# Changing a nanobody against a bacterial guanylyltransferase

The target was a probable bacterial molybdenum cofactor guanylyltransferase: MRVSLQSLSRANNPSPQPSPLQEGERRNSCCKLTAVLLAGGESRRMGRDKATIIIRGKPLWEHQLEKLRTLEPEQLFVSARIDPSWRPGDVHFVADTAPSRGPLSGLAASIGRTTTSHLLALAVDMPWMSKTYLEFLCAQIESGCGVVPKIGDRAEPLAAIYPREANGDFRNVLTGADFSLQPLVRRLVDTEKLREISVTEEEQKLFWNVNELSDLTAL

The starting nanobody, numbered sequentially like the target: QVQLQESGGGSVQAGGSLKLSCAASGRIFSDDVLGWFRQAPGQDREFVATILGEDYTKYADSVKGRFTISRDNAKNTGYLQMNSLKPEDTAVYYCAAVILLDWDTGESKTYWGQGTQVTVSS

The two are predicted to dock like this:
């Protein structure tokens, strides 16, 4: 059993390394972004909203919104169960779809209110996610197709860009019995609404979150 | 280059207390991540406690309620207050820090101390 030469002729060649991100690339000028900060999934073990953790002199929610603002989105949302007291007045609140189904509810509500071609999602509890990596993701989108980072076999759906066309897929999962994001992401990839982007070993720490800090001994 | 130096280890009877310190040299502790880990002979290094920013803490279940992690940024020092010590807490304790070198790119570096011995006798 051998792969035929016809199969090899259809294989993707490794693309050249892209040039450094540059403002004004014509092919991206038609794709418009909405951004959402996913602030749901509150943990009350310390009696504090994780979004208010002070890092480098500022609360985490402020750091994360600053990163999103550098992308110059046409709409900027904060998604949570309850309107956070810290939400700036120029950022729209998006309530999770009731009953709340974790991060899926926040994503579904946000994509349903998205008026642009794409929605960029960022979890509030990924403090090491960088502006540069988010810009890299933005450079990878195309009409009708978003991007999702992948570490090993698992997608990172809470730091990803979704096409507006995925709205129906999000709504369908909310009406079902399984609210897992991994199967939804797999379906979006299989139907060409998402493209997977491999996360390098050096990039993996960008995706660490406050709930996983005990894994400092891991890569 | 940042160097981490643990101190405050030693021997204590069960039920006793110790306070470990982790002093950083050549760098000011920021509101980055500081952690404590321990390793008993013949075992893997295990998580004990972390602090993110000023006061966001997480503890291993085995030490929760007995140990308290803290930091004093003015002294460039982290602490682990260990109360109600048990023989099972006997280990070499390591301080670790993750320092963000560039917030815009996410470049960071992890530093480890050399460890300090804690021995809890029955």
């Amino acid at each position: 059993m051998r792969v035929s030469l016809q199969s090899l002729s259809r294989a993707n060649n490794p693309s050249p390394q892209p040039s450094p991100l540059q403002e004004g690339e014509r092919r991206n000028s038609c794709c418009k972004l909405t951004a959402v900060l996913l602030a749901g999934g509150e943990s009350r073990r310390m009696g504090r909203d994780k979004a208010t953790i002070i890092i480098r002199g500022k609360p985490l929610w402020e750091h994360q919104l600053e990163k999103l603002r550098t992308l110059e989105p046409e709409q900027l949302f904060v998604s949570a169960r309850i309107d956070p007291s810290w939400r700036p007045g120029d950022v729209h609140f998006v309530a999770d779809t009731a009953p709340s189904r974790g991060p899926l509810s926040g994503l579904a509500a946000s994509i349903g209110r998205t008026t642009t071609s794409h929605l960029l999602a960022l979890a509030v509890d990924m403090p090491w996610m960088s502006k540069t990596y988010l810009e890299f993701l933005c450079a990878q989108i195309e009409s009708g197709c978003g991007v999702v980072p992948k570490i090993g076999d698992r997608a990172e759906p809470l730091a990803a860009i979704y096409p507006r066309e995925a709205n129906g897929d999000f709504r369908n999962v909310l009406t079902g019995a399984d609210f897992s994001l991994q199967p939804l992401v797999r379906r979006l990839v299989d139907t060409e609404k998402l493209r997977e982007i491999s996360v390098t070993e050096e990039e993996q720490k960008l995706f660490w979150n406050v709930n996983e800090l005990s894994d400092l001994t891991a890569l | 280059q940042v160097q981490l130096q643990e101190s405050g280890g030693g021997s204590v009877q069960a039920g006793g207390s110790l306070k470990l310190s982790c002093a950083a040299s050549g760098r000011i502790f920021s509101d980055d991540v500081l952690g404590w880990f321990r390793q008993a002979p013949g075992q893997d290094r295990e998580f004990v406690a972390t602090i993110l920013g000023e006061d966001y803490t997480k503890y291993a279940d085995s030490v929760k309620g007995r140990f308290t992690i803290s930091r004093d940024n003015a002294k460039n020092t982290g602490y682990l207050q260990m109360n109600s010590l048990k023989p099972e807490d006997t280990a070499v304790y390591y301080c670790a820090a993750v320092i963000l070198l560039d917030w815009d790119t996410g470049e960071s570096k992890t530093y480890w101390g050399q460890g300090t011995q804690v021995t809890v006798s029955s």

All structures and binding outcomes here were predicted by computer, not measured.

## Contacts across the CDRs

Trial 1 changed binder lysine 58 to histidine in CDR2, and aspartate 104 to tyrosine and threonine 105 to asparagine in CDR3. The old residues hydrogen-bonded to target Asn211, Thr132 and Ser130, respectively. Predicted binding worsened sharply. No reliable pose emerged, leaving the responsible change unknown.

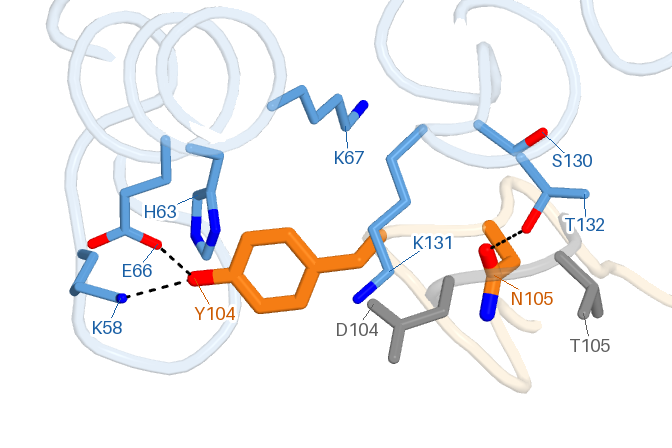
Aspartate 104 to tyrosine and threonine 105 to asparagine near target Ser130 and Thr132, with old side chains gray, new ones orange and target residues blue. These views use one predicted model apiece and draw its polar contacts as dashes; the text counts only contacts that most of the models share.

Trial 2 changed aspartate 31 to tryptophan in CDR1, leucine 52 to glutamine in CDR2 and serine 108 to tyrosine in CDR3. Asp31 touched target Ile55 and Arg56, Leu52 touched Ile53, Ile55, Val210 and Leu213, and Ser108 touched Lys205. The prediction flagged a likely affinity loss. The pose was uncertain, but polar glutamine may have suited Leu52's hydrophobic surroundings poorly.

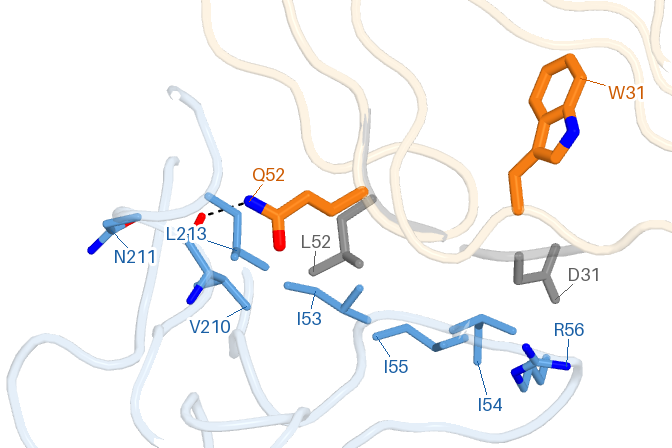
Leucine 52 to glutamine and aspartate 31 to tryptophan near target Ile53, Ile55 and Arg56.

Trial 3 changed aspartate 31 to glycine and leucine 52 to proline at those same target contacts. Relative to the best design so far, the modelled interaction was weaker. No dependable pose resulted; both replacements offered less packing surface and could have disturbed the backbone.

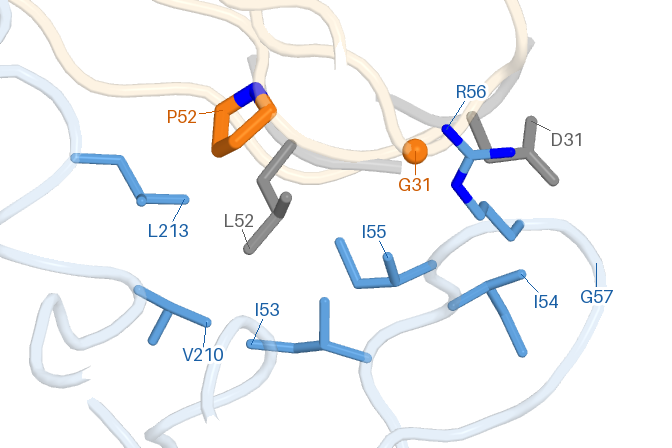
Leucine 52 to proline and aspartate 31 to glycine near target Ile55, Arg56 and Val210.

Trial 4 changed glycine 53 to glutamate and tyrosine 56 to asparagine in CDR2. Gly53 grazed target Ile54, while Tyr56 lay against Lys50, Ile53 and Val210. With these in place, the binder was predicted to underperform the best design so far badly. Its placement was unresolved, though losing the ring or crowding the glycine site could have contributed.

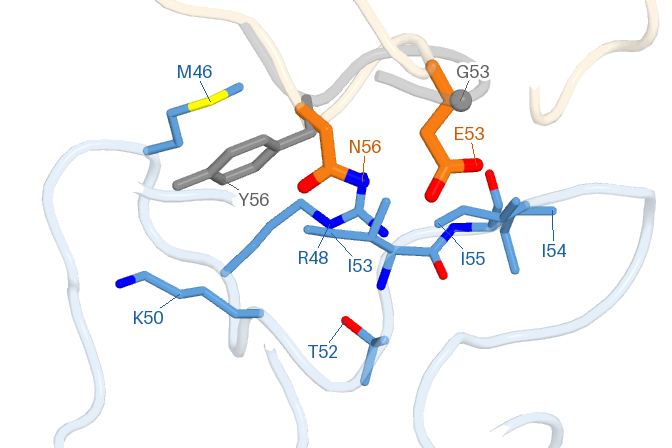
Tyrosine 56 to asparagine and glycine 53 to glutamate, overlaid on the earlier pose near target Lys50, Ile53 and Ile54.

Trial 5 changed aspartate 32 to tryptophan in CDR1 and threonine 105 to tyrosine. Asp32 brushed target Arg56, and Thr105's backbone bonded to Ser130. Computed binding came out about equal, so neither was kept. Trp32 found no steady partner, Tyr105 and Asp104 packed on target Thr132 and Lys131, respectively, and binder Leu100 lost its bond to Arg56. Gains and losses may have cancelled.

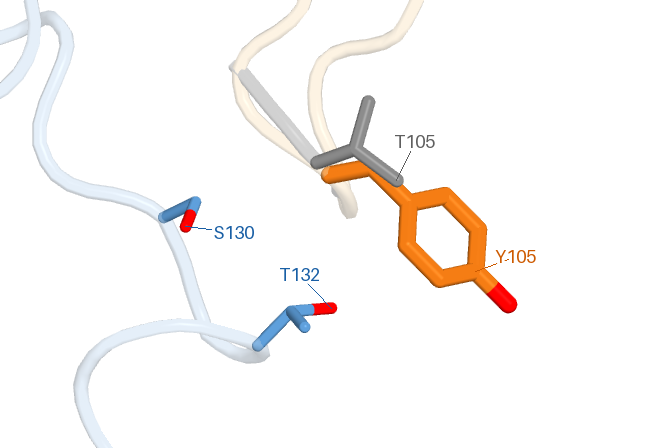
Threonine 105 to tyrosine near target Ser130 and Thr132.

Trial 6 changed tyrosine 56 to phenylalanine and aspartate 104 to glutamate, at the target's Ile53 and Thr132 contacts. The pair was neutral for predicted binding and was not kept. Phe56 still covered target Ile53 and Val210, trading Lys50 for Met46, and Glu104 preserved both backbone bonds to Thr132. Retaining a ring and an acid probably made the changes tolerable.

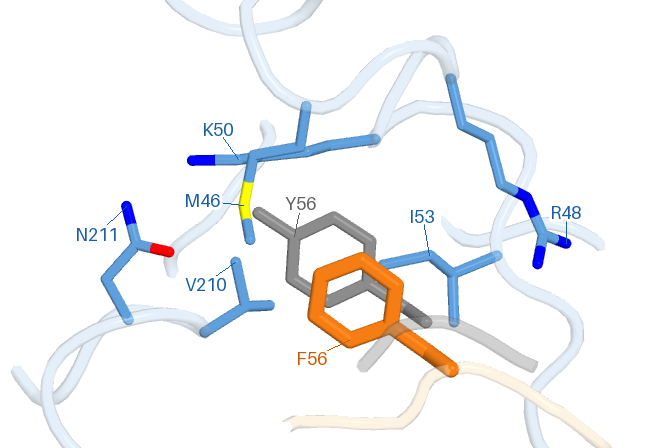
Tyrosine 56 to phenylalanine near target Met46, Ile53 and Val210.

Trial 7 changed aspartate 104 to asparagine and serine 108 to histidine, which had contacted target Thr132 and Lys205. Modelled binding worsened greatly, with no trustworthy pose. Asp104 bonded through its backbone, so those bonds did not explain the loss, though its charge might have mattered near target Lys131.

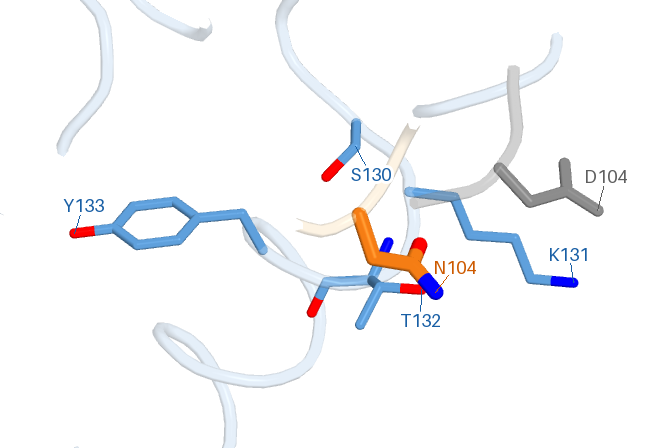
Aspartate 104 to asparagine, overlaid on the earlier pose near target Lys131 and Thr132.

## The surfaces around target Trp128 and Asn211

Trial 8 changed only valine 98 to phenylalanine in CDR3, where valine touched target Trp128 and Leu216. The prediction flagged a likely affinity gain, and this became the best design so far. Phe98 kept both contacts and reached target Lys205 and Leu219, suggesting that the ring filled hydrophobic space valine had left open.

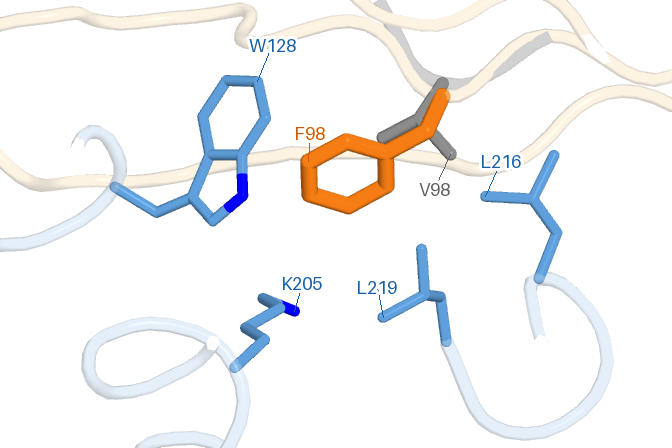
Valine 98 to phenylalanine among target Trp128, Lys205, Leu216 and Leu219.

Trial 9 changed tyrosine 56 to valine and lysine 58 to threonine. Both now hydrogen-bonded to target Asn211, and Tyr56 also covered Ile53 and Val210. Relative to the best design so far, the predicted interaction was much weaker. No clear pose formed; the shorter side chains may have lacked the necessary reach.

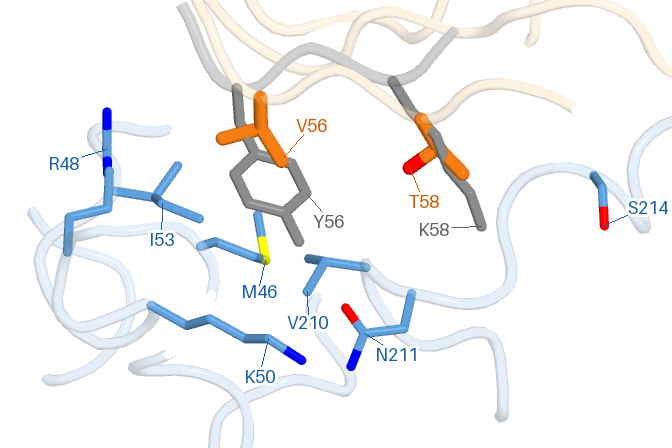
Tyrosine 56 to valine and lysine 58 to threonine near target Ile53, Val210 and Asn211.

Trial 10 changed glycine 35 to lysine in CDR1 and phenylalanine 98 to lysine. Gly35 had no steady contact, whereas Phe98 sat against target Trp128, Lys205, Leu216 and Leu219. With both lysines, the binder was predicted to fall far short. The pose was unreliable, but charge in that oily patch, or bulk replacing glycine, could have been costly.

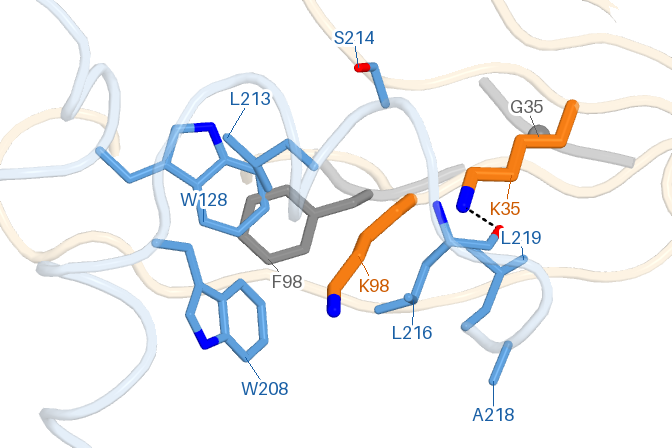
Phenylalanine 98 to lysine and glycine 35 to lysine near target Trp128, Leu216 and Leu219.

Trial 11 changed threonine 50 to serine in CDR2, plus phenylalanine 98 to isoleucine and leucine 100 to isoleucine in CDR3. Thr50 touched target Leu213, both CDR3 residues touched Trp128, and Leu100 bonded to Arg56. Computed binding came out much weaker. Ile100 kept its contacts, but Ser50 lost Leu213 and Ile98 lost Trp128 and Lys205. Thinner packing probably outweighed binder Asp31's new salt bridge with target Arg56.

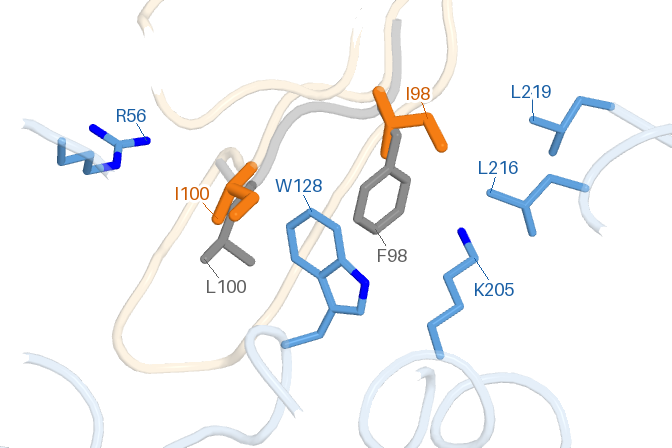
Phenylalanine 98 to isoleucine and leucine 100 to isoleucine near target Arg56, Trp128 and Leu216.

Trial 12 changed glycine 53 to aspartate, aspartate 55 to arginine and tyrosine 56 to phenylalanine. Gly53 skimmed target Ile54, Asp55 formed a salt bridge with Arg48, and Tyr56 contacted Ile53, Val210 and Asn211. The changes hurt predicted binding severely, leaving no credible pose. Phe56 had been tolerated earlier, so suspicion fell on repulsion from target Arg48 or the loss of glycine.

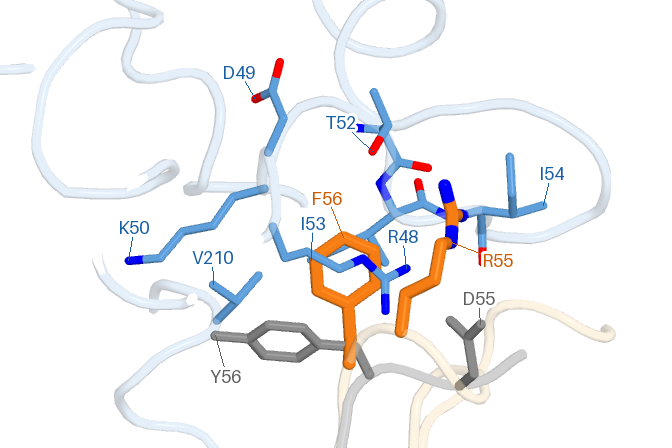
Tyrosine 56 to phenylalanine and aspartate 55 to arginine, overlaid on the earlier pose near target Arg48 and Ile53.

Trial 13 changed lysine 58 to leucine, serine 108 to threonine and, in CDR3, threonine 110 to aspartate. Lys58 bonded to target Asn211's backbone, Ser108 touched Lys205, and Thr110 grazed Leu216 and Leu219. Predicted binding improved, and all three were carried forward. Leu58 packed on target Arg45, Asn211 and Leu213, Thr108 met Trp128, and Asp110 formed a salt bridge with Lys205. Together these plausibly outweighed Phe98's lost contacts with target Lys205 and Leu219.

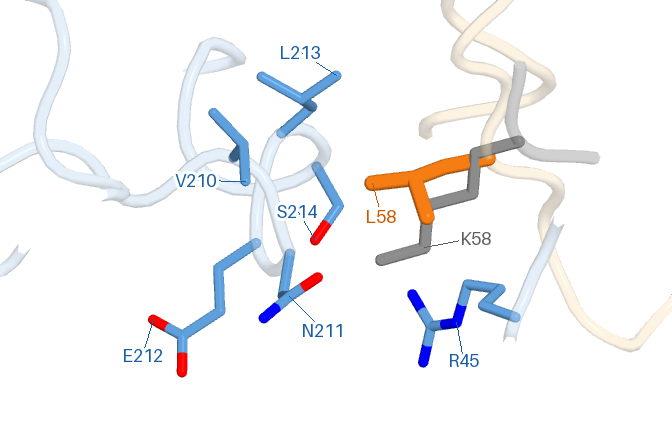
Lysine 58 to leucine near target Arg45, Asn211 and Leu213.

## The surface around target Ile55

Trial 14 changed only leucine 52 to arginine, where leucine rested on target Ile53, Ile55 and Val210. The prediction flagged a large affinity loss. No convincing pose remained, probably because this hydrophobic patch could not accommodate a charge.

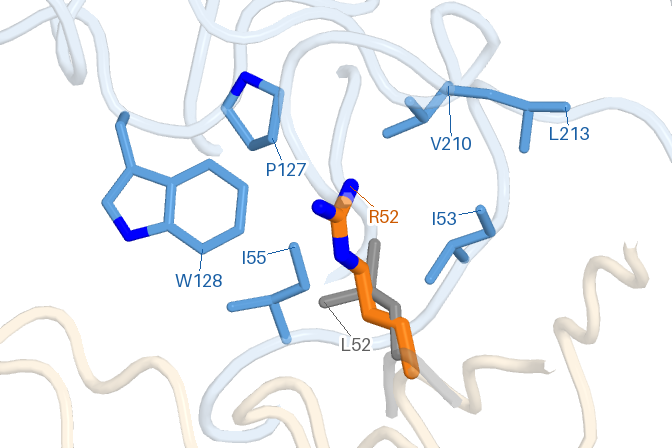
Leucine 52 to arginine near target Ile53, Ile55 and Val210.

Trial 15 changed tyrosine 56 to arginine and aspartate 104 to asparagine. Tyr56 contacted target Met46, Lys50, Ile53, Val210 and Asn211, while Asp104's backbone bonded to Lys131 and Thr132. Relative to the best design so far, the modelled interaction was far weaker. The pose was doubtful, but both changes made the binder more positive near target lysines, which may have been unfavorable.

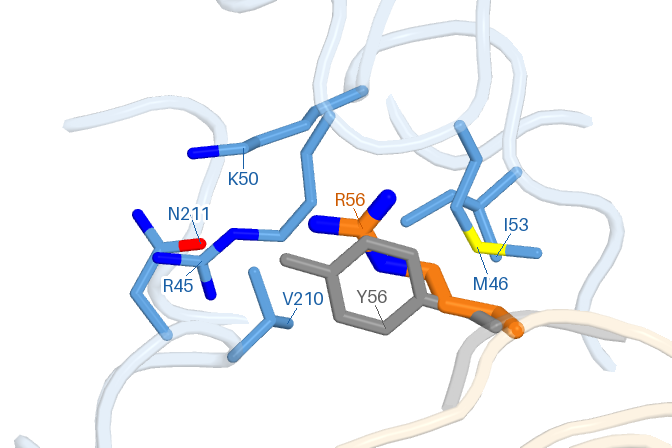
Tyrosine 56 to arginine, overlaid on the earlier pose near target Lys50, Ile53 and Val210.

Trial 16 changed valine 33 to phenylalanine in CDR1 and tryptophan 103 to histidine in CDR3. Val33 touched target Trp208, and Trp103 spanned Ile55, Arg56, His63 and Lys67. With these in place, the binder was predicted to underperform greatly. Phe33 shifted to target Leu213 and Leu216, and His103 made only a hydrogen bond to Arg56. Losing tryptophan's broad surface was a plausible cause, though not isolated.

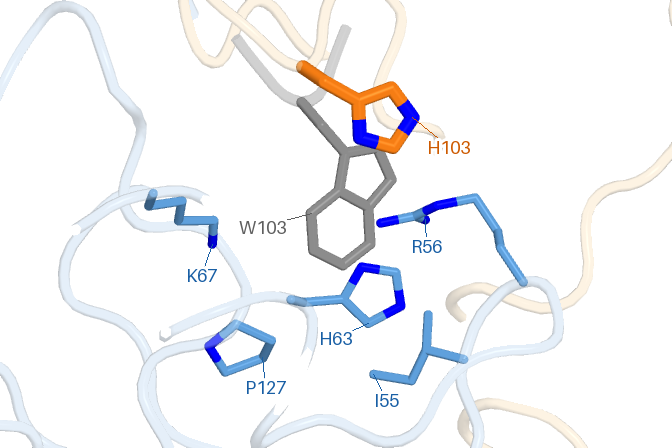
Tryptophan 103 to histidine near target Ile55, Arg56, His63 and Lys67.

Trial 17 changed aspartate 32 to serine and leucine 52 to phenylalanine. Asp32 now formed a salt bridge with target Arg56, and Leu52 rested on Ile53, Ile55 and Val210. Computed binding came out much stronger, and both were kept. Phe52 added target Pro127 and Trp208 to leucine's contacts. Ser32 merely brushed Trp128, but binder Phe29 and Ser30 engaged target Arg56 as Leu100 and Trp103 released it. Fuller packing and rearranged CDR1 contacts may both have contributed.

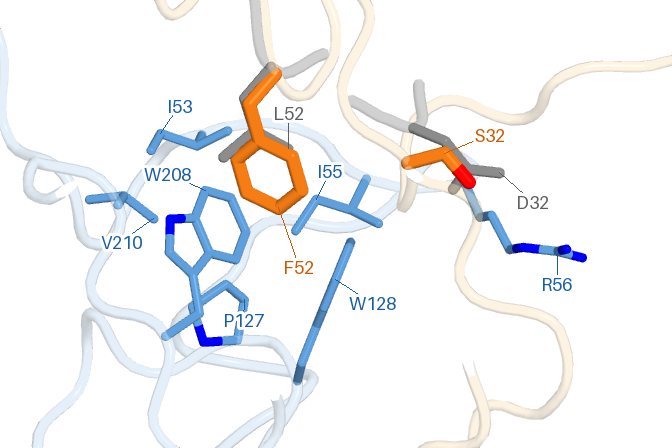
Leucine 52 to phenylalanine and aspartate 32 to serine near target Ile55, Arg56, Pro127 and Trp208.

## What the target wants from a binder

The best design overall carried Ser32, Phe52, Leu58, Phe98, Thr108 and Asp110, and was predicted to bind far better than the start, with a confidently modelled interface: QVQLQESGGGSVQAGGSLKLSCAASGRIFSDSVLGWFRQAPGQDREFVATIFGEDYTLYADSVKGRFTISRDNAKNTGYLQMNSLKPEDTAVYYCAAFILLDWDTGETKDYWGQGTQVTVSS

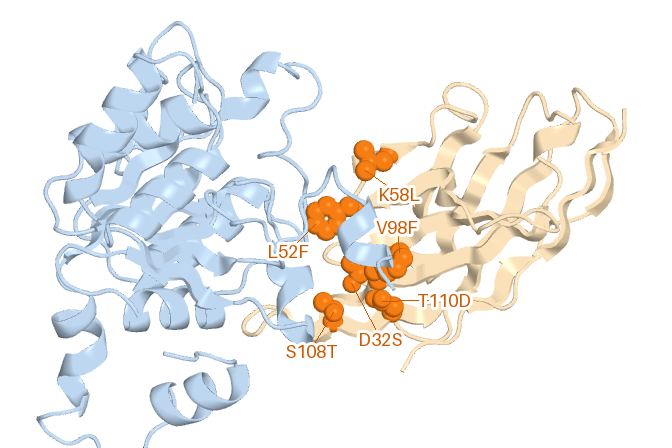
The final complex, with the target pale blue, the binder pale orange and side chains differing from the start as orange spheres.

The predictions favored large hydrophobic side chains at the center: binder Phe52 on the target's Ile53, Ile55 and Val210 patch, Phe98 against target Leu216, a ring at binder position 56, and Trp103 across target Ile55, His63 and Lys67. Around these, they favored binder Leu58 beside target Asn211, Thr108 beside Trp128, a small serine at 32, and acids at 31, 55, 104 and 110 near target Arg56, Arg48, Lys131 and Lys205.

They disfavored glutamine, proline or arginine at binder position 52, smaller or charged replacements for the rings, acids replacing Gly53, and added positive charge near the target's basic residues. Only phenylalanine at 98 and arginine at 52 were tested alone, so the other preferences remained inferences from contacts and combined changes.